User: Here is a nanobody designed against an acyl carrier protein from Actinomycetes.

Target: MATYDEILRELPQIINKVAGTPIGEITPDKALVNDLQIDSLSMVEIVLVAEDTFNVKIPDEDLKDLVTISEVAGYIEREQA

Starting design: QVQLQESGGGLVQAGGSLRLSCAASGTDDPDNTVGWYRQAPGKERELVAGITSDGGPKYADSVKGRFTISRDNAKNTVYLQMNSLKPEDTAVYYCAVIDEDEEIPGRFGLYWGQGTQVTVSS

Computed backbone of the complex, before any changes:
């Protein structure tokens, strides 16, 4: 199981791979769409990669409330259990 | 409730063409963002092409120049024209509708179809 800190290290790599966003801009307080300019199509792809990477499911209903890097990482940590 | 029906998949020889359709029902917003994603065996599901309500189409680099996404709002249907198909295009293709919140940036609903198989033989 990945810890919150491990997830926070891995999420920027996934986002960089999918959307090309420079890793240095991807910090926990950043909003993926509003701050990092990740379009919704790429956002979905990032979620899919994260689900596979961390072996977690993010139901569509929960996805709508996950705005920032820290919120996504927290969700992943909780749902791994 | 939004429901999506993919069609148009099948078996085709390399160099051939297919047209996938994604018909949406149960939505009152025909201008949603729609994406086609694909998943080959043992691989992650990846974005292939997408079309936004007020943006241009977006394509993965691997399909640029070969695939064309289009929308028929009267039919609430999005099409993916796939030309010059290669064996590496073999995958299950999924349609996704993304219902973006106009007032809260970054909030959206996500709806998936059941997928349609595309197999490209050499």
């Amino acid at each position: 199981m990945a810890t919150y800190d491990e997830i926070l290290r891995e999420l920027p790599q996934i986002i960089n791979k999918v959307a090309g966003t420079p890793i240095g801009e991807i910090t926990p307080d950043k909003a993926l769409v509003n701050d990092l300019q990740i379009d919704s199509l790429s956002m979905v792809e990032i979620v899919l990669v994260a689900e596979d990477t961390f072996n977690v499911k993010i139901p569509d209903e929960d996805l709508k409330d996950l705005v920032t890097i820290s919120e996504v990482a927290g969700y992943i940590e909780r749902e791994q259990a | 409730q939004v429901q999506l029906q993919e069609s148009g998949g099948g078996l085709v020889q390399a160099g051939g063409s297919l047209r996938l359709s994604c018909a949406a029902s149960g939505t009152d917003d025909p201008d949603n963002t729609v994406g086609w994603y694909r998943q080959a065996p043992g691989k992650e599901r990846e974005l292939v092409a997408g079309i936004t309500s007020d943006g241009g189409p977006k394509y993965a680099d691997s399909v640029k120049g070969r695939f064309t996404i289009s929308r028929d709002n009267a039919k609430n249907t999005v099409y993916l024209q796939m030309n010059s198909l290669k064996p590496e295009d073999t995958a299950v293709y999924y349609c996704a509708v993304i219902d973006e919140d106009e007032e809260i940036p970054g909030r959206f609903g996500l709806y998936w179809g059941q997928g349609t198989q595309v197999t490209v033989s050499s």

How does it sit?

Reply: It lies along the target helix bearing S40, L41, V44 and L48. Binder T33, Y37, L47 and I98 surround target L41, while I98, F108, L110 and W112 cover V44. Binder K58 forms a salt bridge with target D39, and CDR3 reaches over to target D60, K64 and D65. Numbering is sequential along each chain rather than an antibody scheme. All structures and binding changes here are computed predictions, not observations.

User: Is I51S with I98L bad news for predicted binding?

Reply: Yes, very bad news. In the parent sequence, I51 in CDR2 only grazes target L41, while I98 in CDR3 rests against S40, L41 and V44. The candidate has no reliable modelled pose, so neither substitution can be singled out.

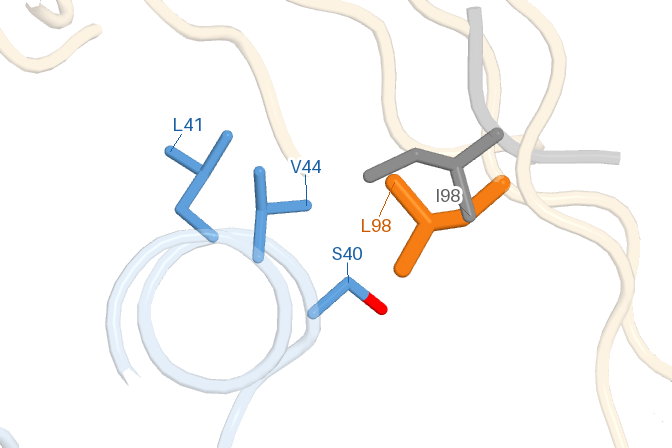
I98L beside target S40, L41 and V44, with the old side chain gray, the new one orange and target residues blue. Only one of the repeated predictions is pictured each time, with dashes for its possible hydrogen bonds; the text counts only contacts that most of the models share.

User: Tell me whether R107G gains or loses predicted affinity.

Reply: It gains predicted affinity and joins the parent sequence. Binder R107 lies against target K64 and forms a salt bridge with D65, whereas glycine merely brushes K64. Binder Y37 loses touch with target E45, but F108 now meets target D60, and the L110 backbone hydrogen-bonds to it. Glycine may let CDR3 settle closer, outweighing the lost bridge.

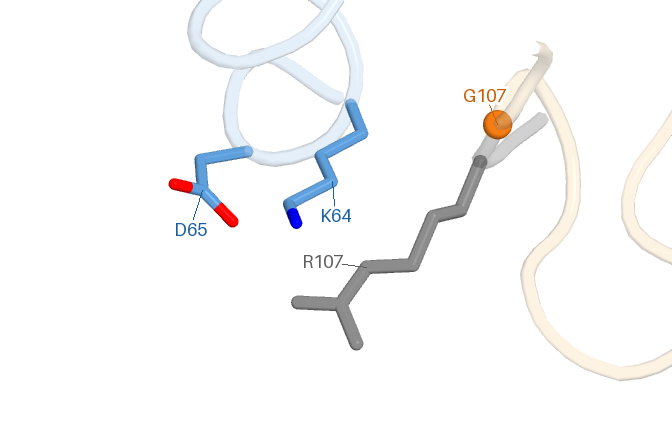
R107G with target K64 and D65.

User: Does V34F with G50V give the target a stronger predicted partner than the parent sequence?

Reply: No, a far weaker one is predicted. Binder V34 in CDR1 and G50 in CDR2 both skim target L41, and enlarging them together leaves no dependable pose. Crowding near L41 or within the nanobody is a possible cause.

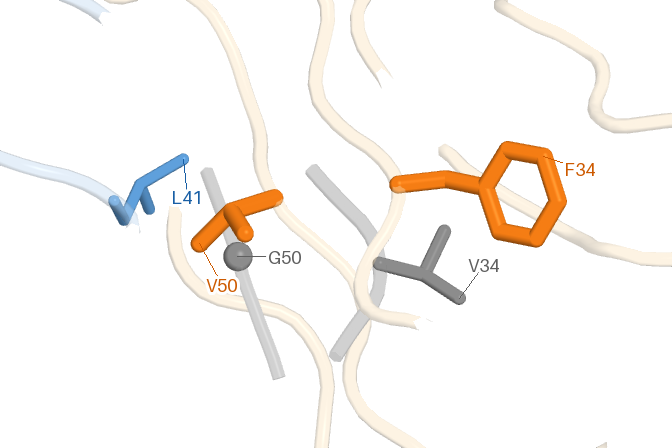
G50V and V34F near target L41.

User: Is E100T with L110F worth pursuing for binding?

Reply: No, it is predicted to bind much worse. In CDR3, E100 hydrogen-bonds to target S40, which the shorter threonine hardly reaches. F110 keeps target V44 and adds L63, but loses the contact and backbone bond with D60. Binder K58 also loses its bond to target S42. A new backbone bond between binder G106 and target K64 apparently cannot compensate.

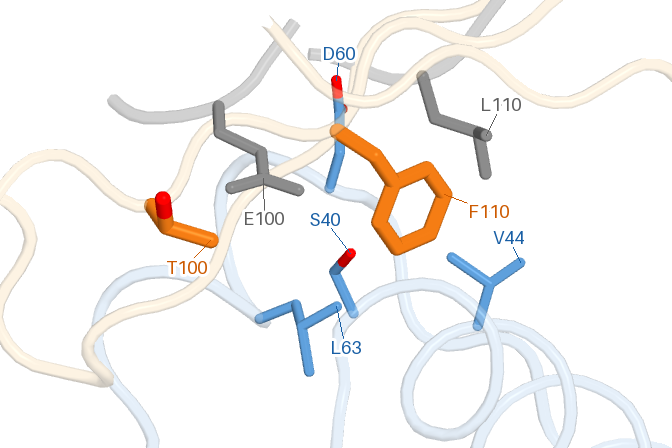
L110F and E100T with target S40, V44, D60 and L63.

User: Is V34I on its own bad news for modelled binding?

Reply: Yes, it is expected to weaken binding. Like valine, isoleucine scarcely touches target L41. Farther away, binder F108 loses target D60, and the L110 backbone bond to D60 disappears. The local contacts do not explain that shift.

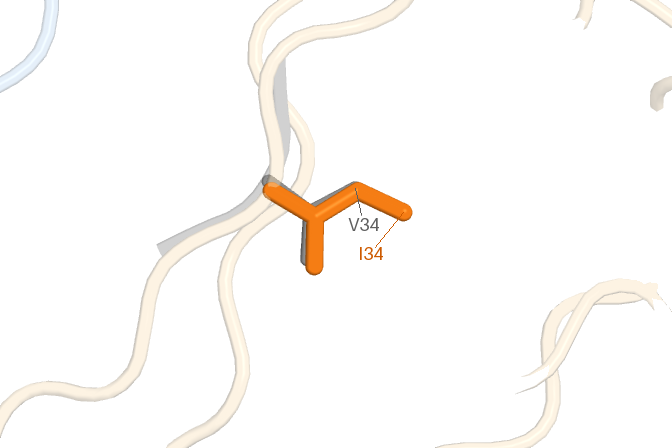
V34I, with no target residue close enough to draw.

User: Does G106D gain or lose computed affinity?

Reply: It loses computed affinity. G106 in CDR3 lightly touches target V33, while aspartate lies against V67. Binder K58 slips off target L41, and both the F108 contact and the L110 backbone bond with D60 go. A charge beside a hydrophobic residue may be costly, or the loop may need glycine's flexibility.

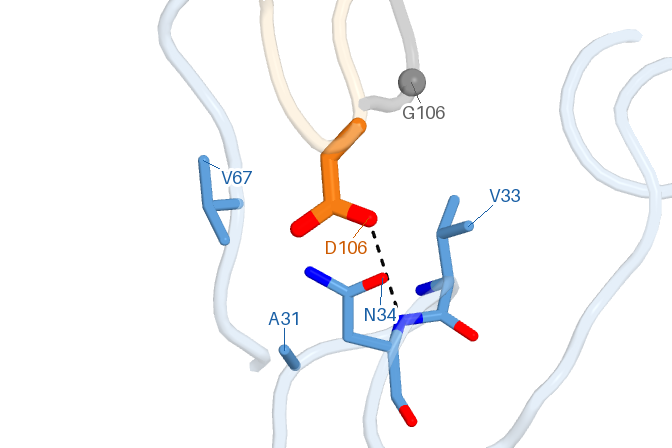
G106D among target A31, V33, N34 and V67.

User: Would G56S make a stronger partner in the predictions?

Reply: No, a weaker one is predicted. Neither residue at this CDR2 position keeps steady contact with the target. Binder Y37 gains target L48 and E46 no longer sits near the like-charged target E45, but F108 loses D60. The effect seems indirect, perhaps through loop shape.

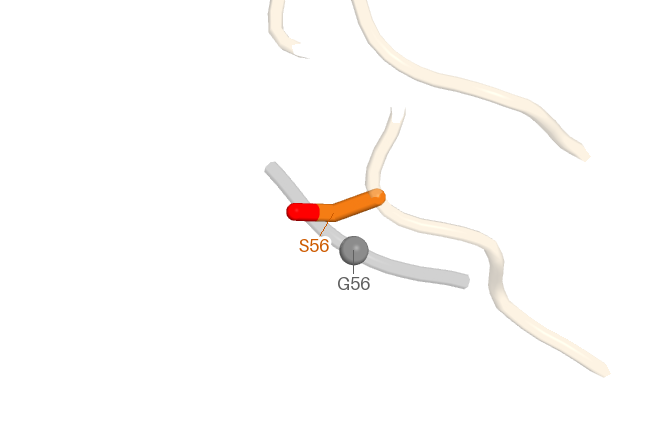
G56S, with no target residue near enough to show.

User: Is G109F with L110A worth pursuing?

Reply: Yes, it is predicted to bind better, and both substitutions enter the parent sequence. Binder G109 hardly meets target D60, whereas phenylalanine lies against it. A110 gives up leucine's packing with V44 and D60 but keeps the backbone bond to D60, which needs no large side chain. Binder K58 loses target L41. Moving the bulk one position along may suit this surface, though neither substitution is tested alone.

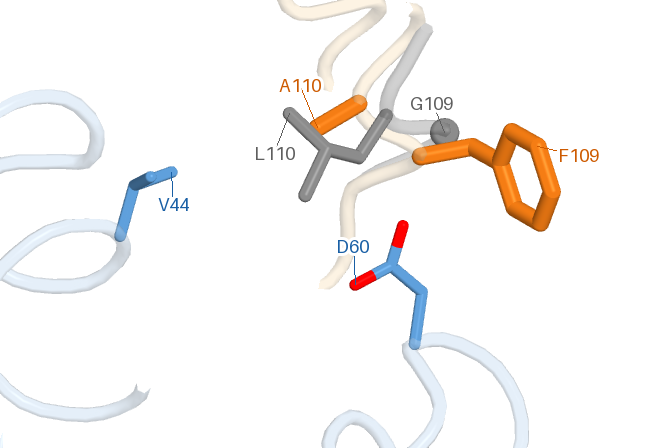
L110A and G109F with target V44 and D60.

User: Is I98M with F108H bad news for predicted binding?

Reply: Yes, the predicted loss is large. M98 keeps target L41 and V44 but loses S40. Binder F108 covers target M43, V44, D60 and L63, while histidine only grazes D60. A polar ring probably suits that largely hydrophobic patch poorly, although methionine may share the blame.

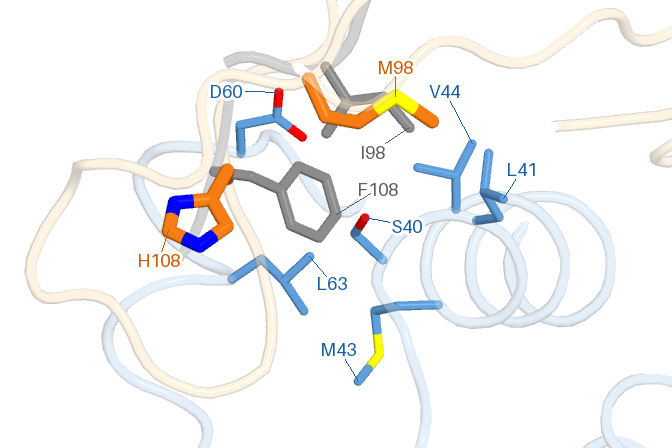
I98M and F108H with target S40, L41, M43, V44, D60 and L63.

User: Tell me whether I98T gains or loses modelled affinity.

Reply: It loses modelled affinity, although threonine still meets target S40, L41 and V44. New contacts appear with target V33, L48 and K64, but binder E100 loses its hydrogen bond to S40, and L47 its backbone bond to E45. Placing a hydroxyl against hydrophobic L41 and V44 may also carry a cost.

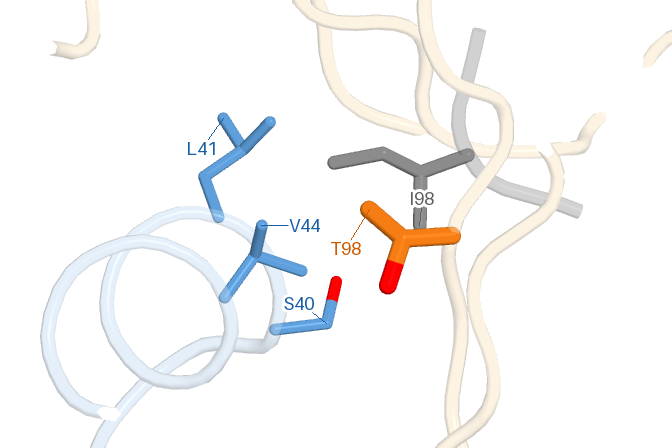
I98T against target S40, L41 and V44.

User: Does T33Y with G35Q make a stronger predicted partner?

Reply: No, a much weaker one is predicted. In CDR1, T33 rests on target L41 and G35 just brushes it. With both enlarged, no trustworthy pose emerges, which suggests limited room around L41 without showing which substitution is responsible.

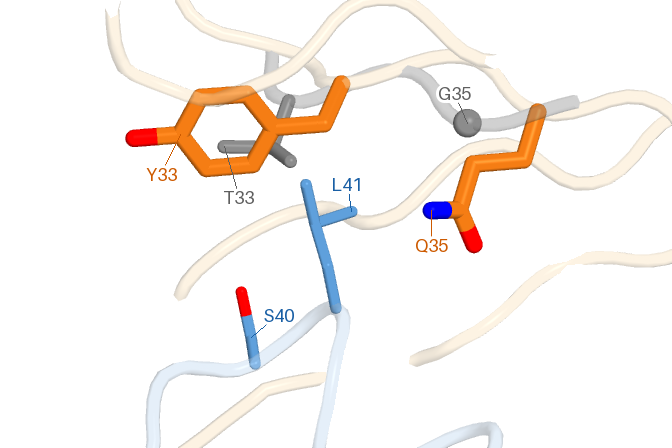
T33Y and G35Q near target S40 and L41.

User: Is K58Y with F108T worth pursuing for binding?

Reply: No, it is expected to bind far worse. Binder K58 supplies a salt bridge to target D39 and a hydrogen bond to S42, while uncharged tyrosine finds no lasting contact. Small, polar T108 only skims S40, V44 and D60, leaving M43 and L63 behind. Either loss could matter.

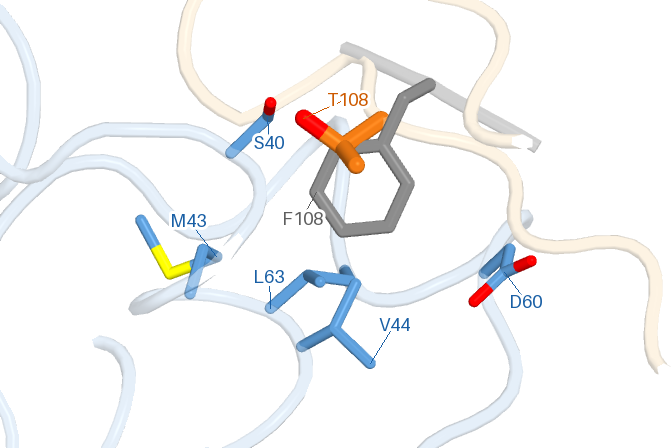
F108T with target S40, M43, V44, D60 and L63.

User: Is V34Y with I98Y bad news for computed binding?

Reply: Yes, computed binding drops sharply. Binder V34 sits at the fringe of target L41, and I98 fits against S40, L41 and V44. With tyrosines there, the pose is too uncertain to read. The rings may simply be too large.

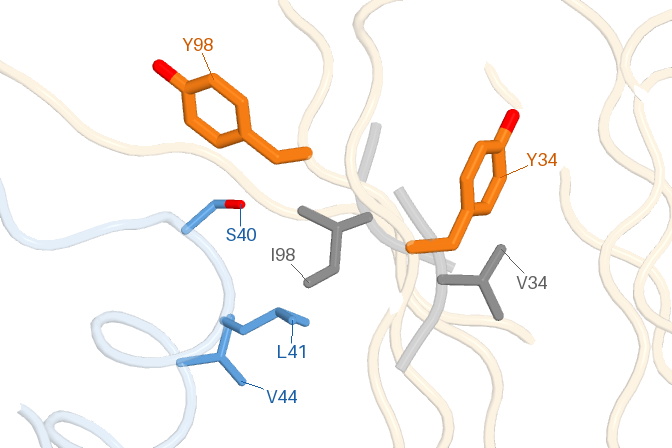
I98Y and V34Y near target S40, L41 and V44.

User: Does T33A with F108L gain or lose predicted affinity?

Reply: It gains predicted affinity, and both substitutions join the parent sequence. A33 still touches target L41, without threonine's hydroxyl. L108 keeps M43, V44 and L63, and trades D60 for S40. Binder K58 regains target L41, and P105 meets V33. Position 108 thus seems to need hydrophobic character more than a ring, though the gain belongs to the pair.

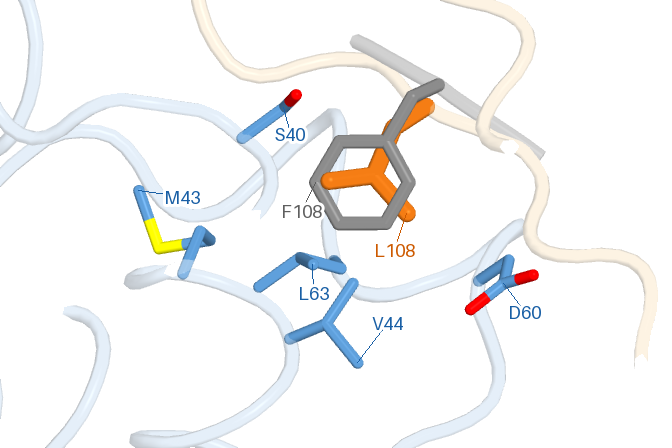
F108L with target S40, M43, V44, D60 and L63.

User: Does I98V give the target a stronger modelled partner?

Reply: No, a roughly equivalent one is predicted, so the parent sequence stays. The shorter valine keeps target V44 but loses packing with S40 and L41. Binder K58 leaves L41, while T52 gains target D39. Valine resembles threonine in shape, so this hints that polarity is threonine's problem, although their parent sequences differ.

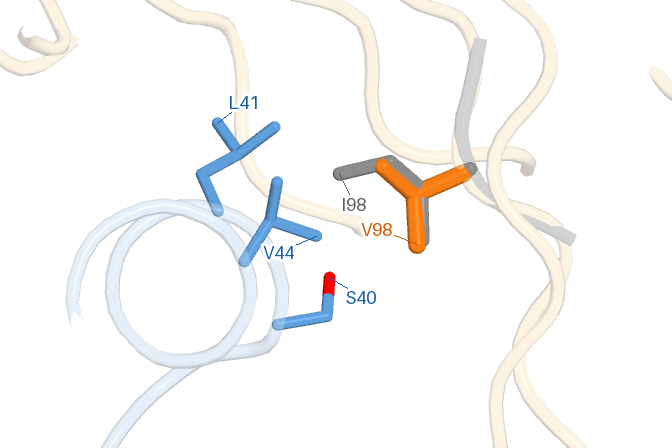
I98V beside target S40, L41 and V44.

User: Is P30E with I98V worth pursuing?

Reply: Not for binding, which is predicted to be about unchanged, so I98 and P30 remain. Neither proline nor glutamate at this CDR1 position holds a target contact. V98 now only brushes target S40, L41 and V44, and again binder T52 gains D39 while K58 loses L41. P30E appears to add little.

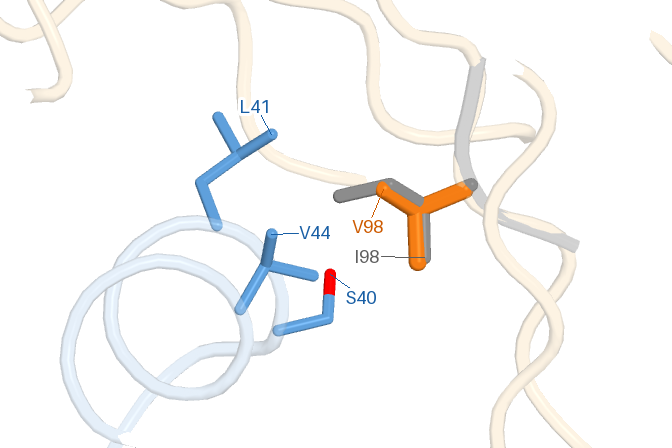
I98V in the P30E candidate, with target S40, L41 and V44.

User: Which design is best overall?

Reply: The one carrying T33A, R107G, F108L, G109F and L110A. It is predicted to bind far better than the starting design, with a confidently modelled interface.

Final design: QVQLQESGGGLVQAGGSLRLSCAASGTDDPDNAVGWYRQAPGKERELVAGITSDGGPKYADSVKGRFTISRDNAKNTVYLQMNSLKPEDTAVYYCAVIDEDEEIPGGLFAYWGQGTQVTVSS

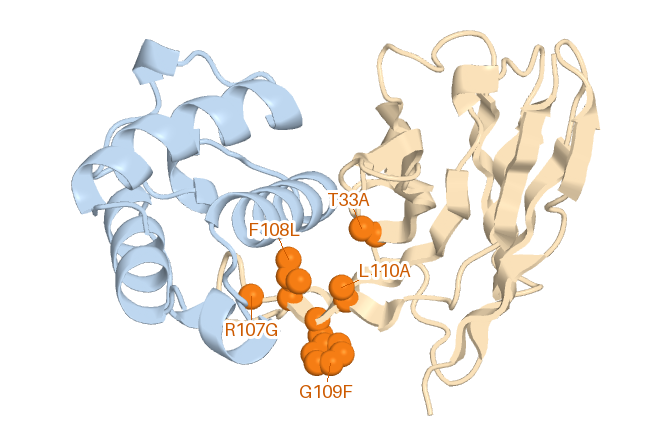
The whole final complex, with the target pale blue, the binder pale orange and side chains that differ from the start as orange spheres.

User: What does this target want from a binder?

Reply: The predictions favor hydrophobic cover for target L41, M43, V44, L48 and L63. That means isoleucine or valine at binder 98 and leucine at 108, supported by A33 and framework Y37, R45, L47 and W112. Around that core, they favor keeping positively charged K58 for target D39 and S42, and E100 as a hydrogen-bond partner for S40. Near target D60, they favor flexible G107 and bulky F109 paired with small A110, whose backbone bonds to D60.

They disfavor polar residues at binder 98 and 108, added bulk at 33, 34, 35 and 50 around target L41, and the replacements tried for G56 and G106. Of these warnings, only I98T, V34I, G56S and G106D rest on single substitutions; the others are inferred from pairs.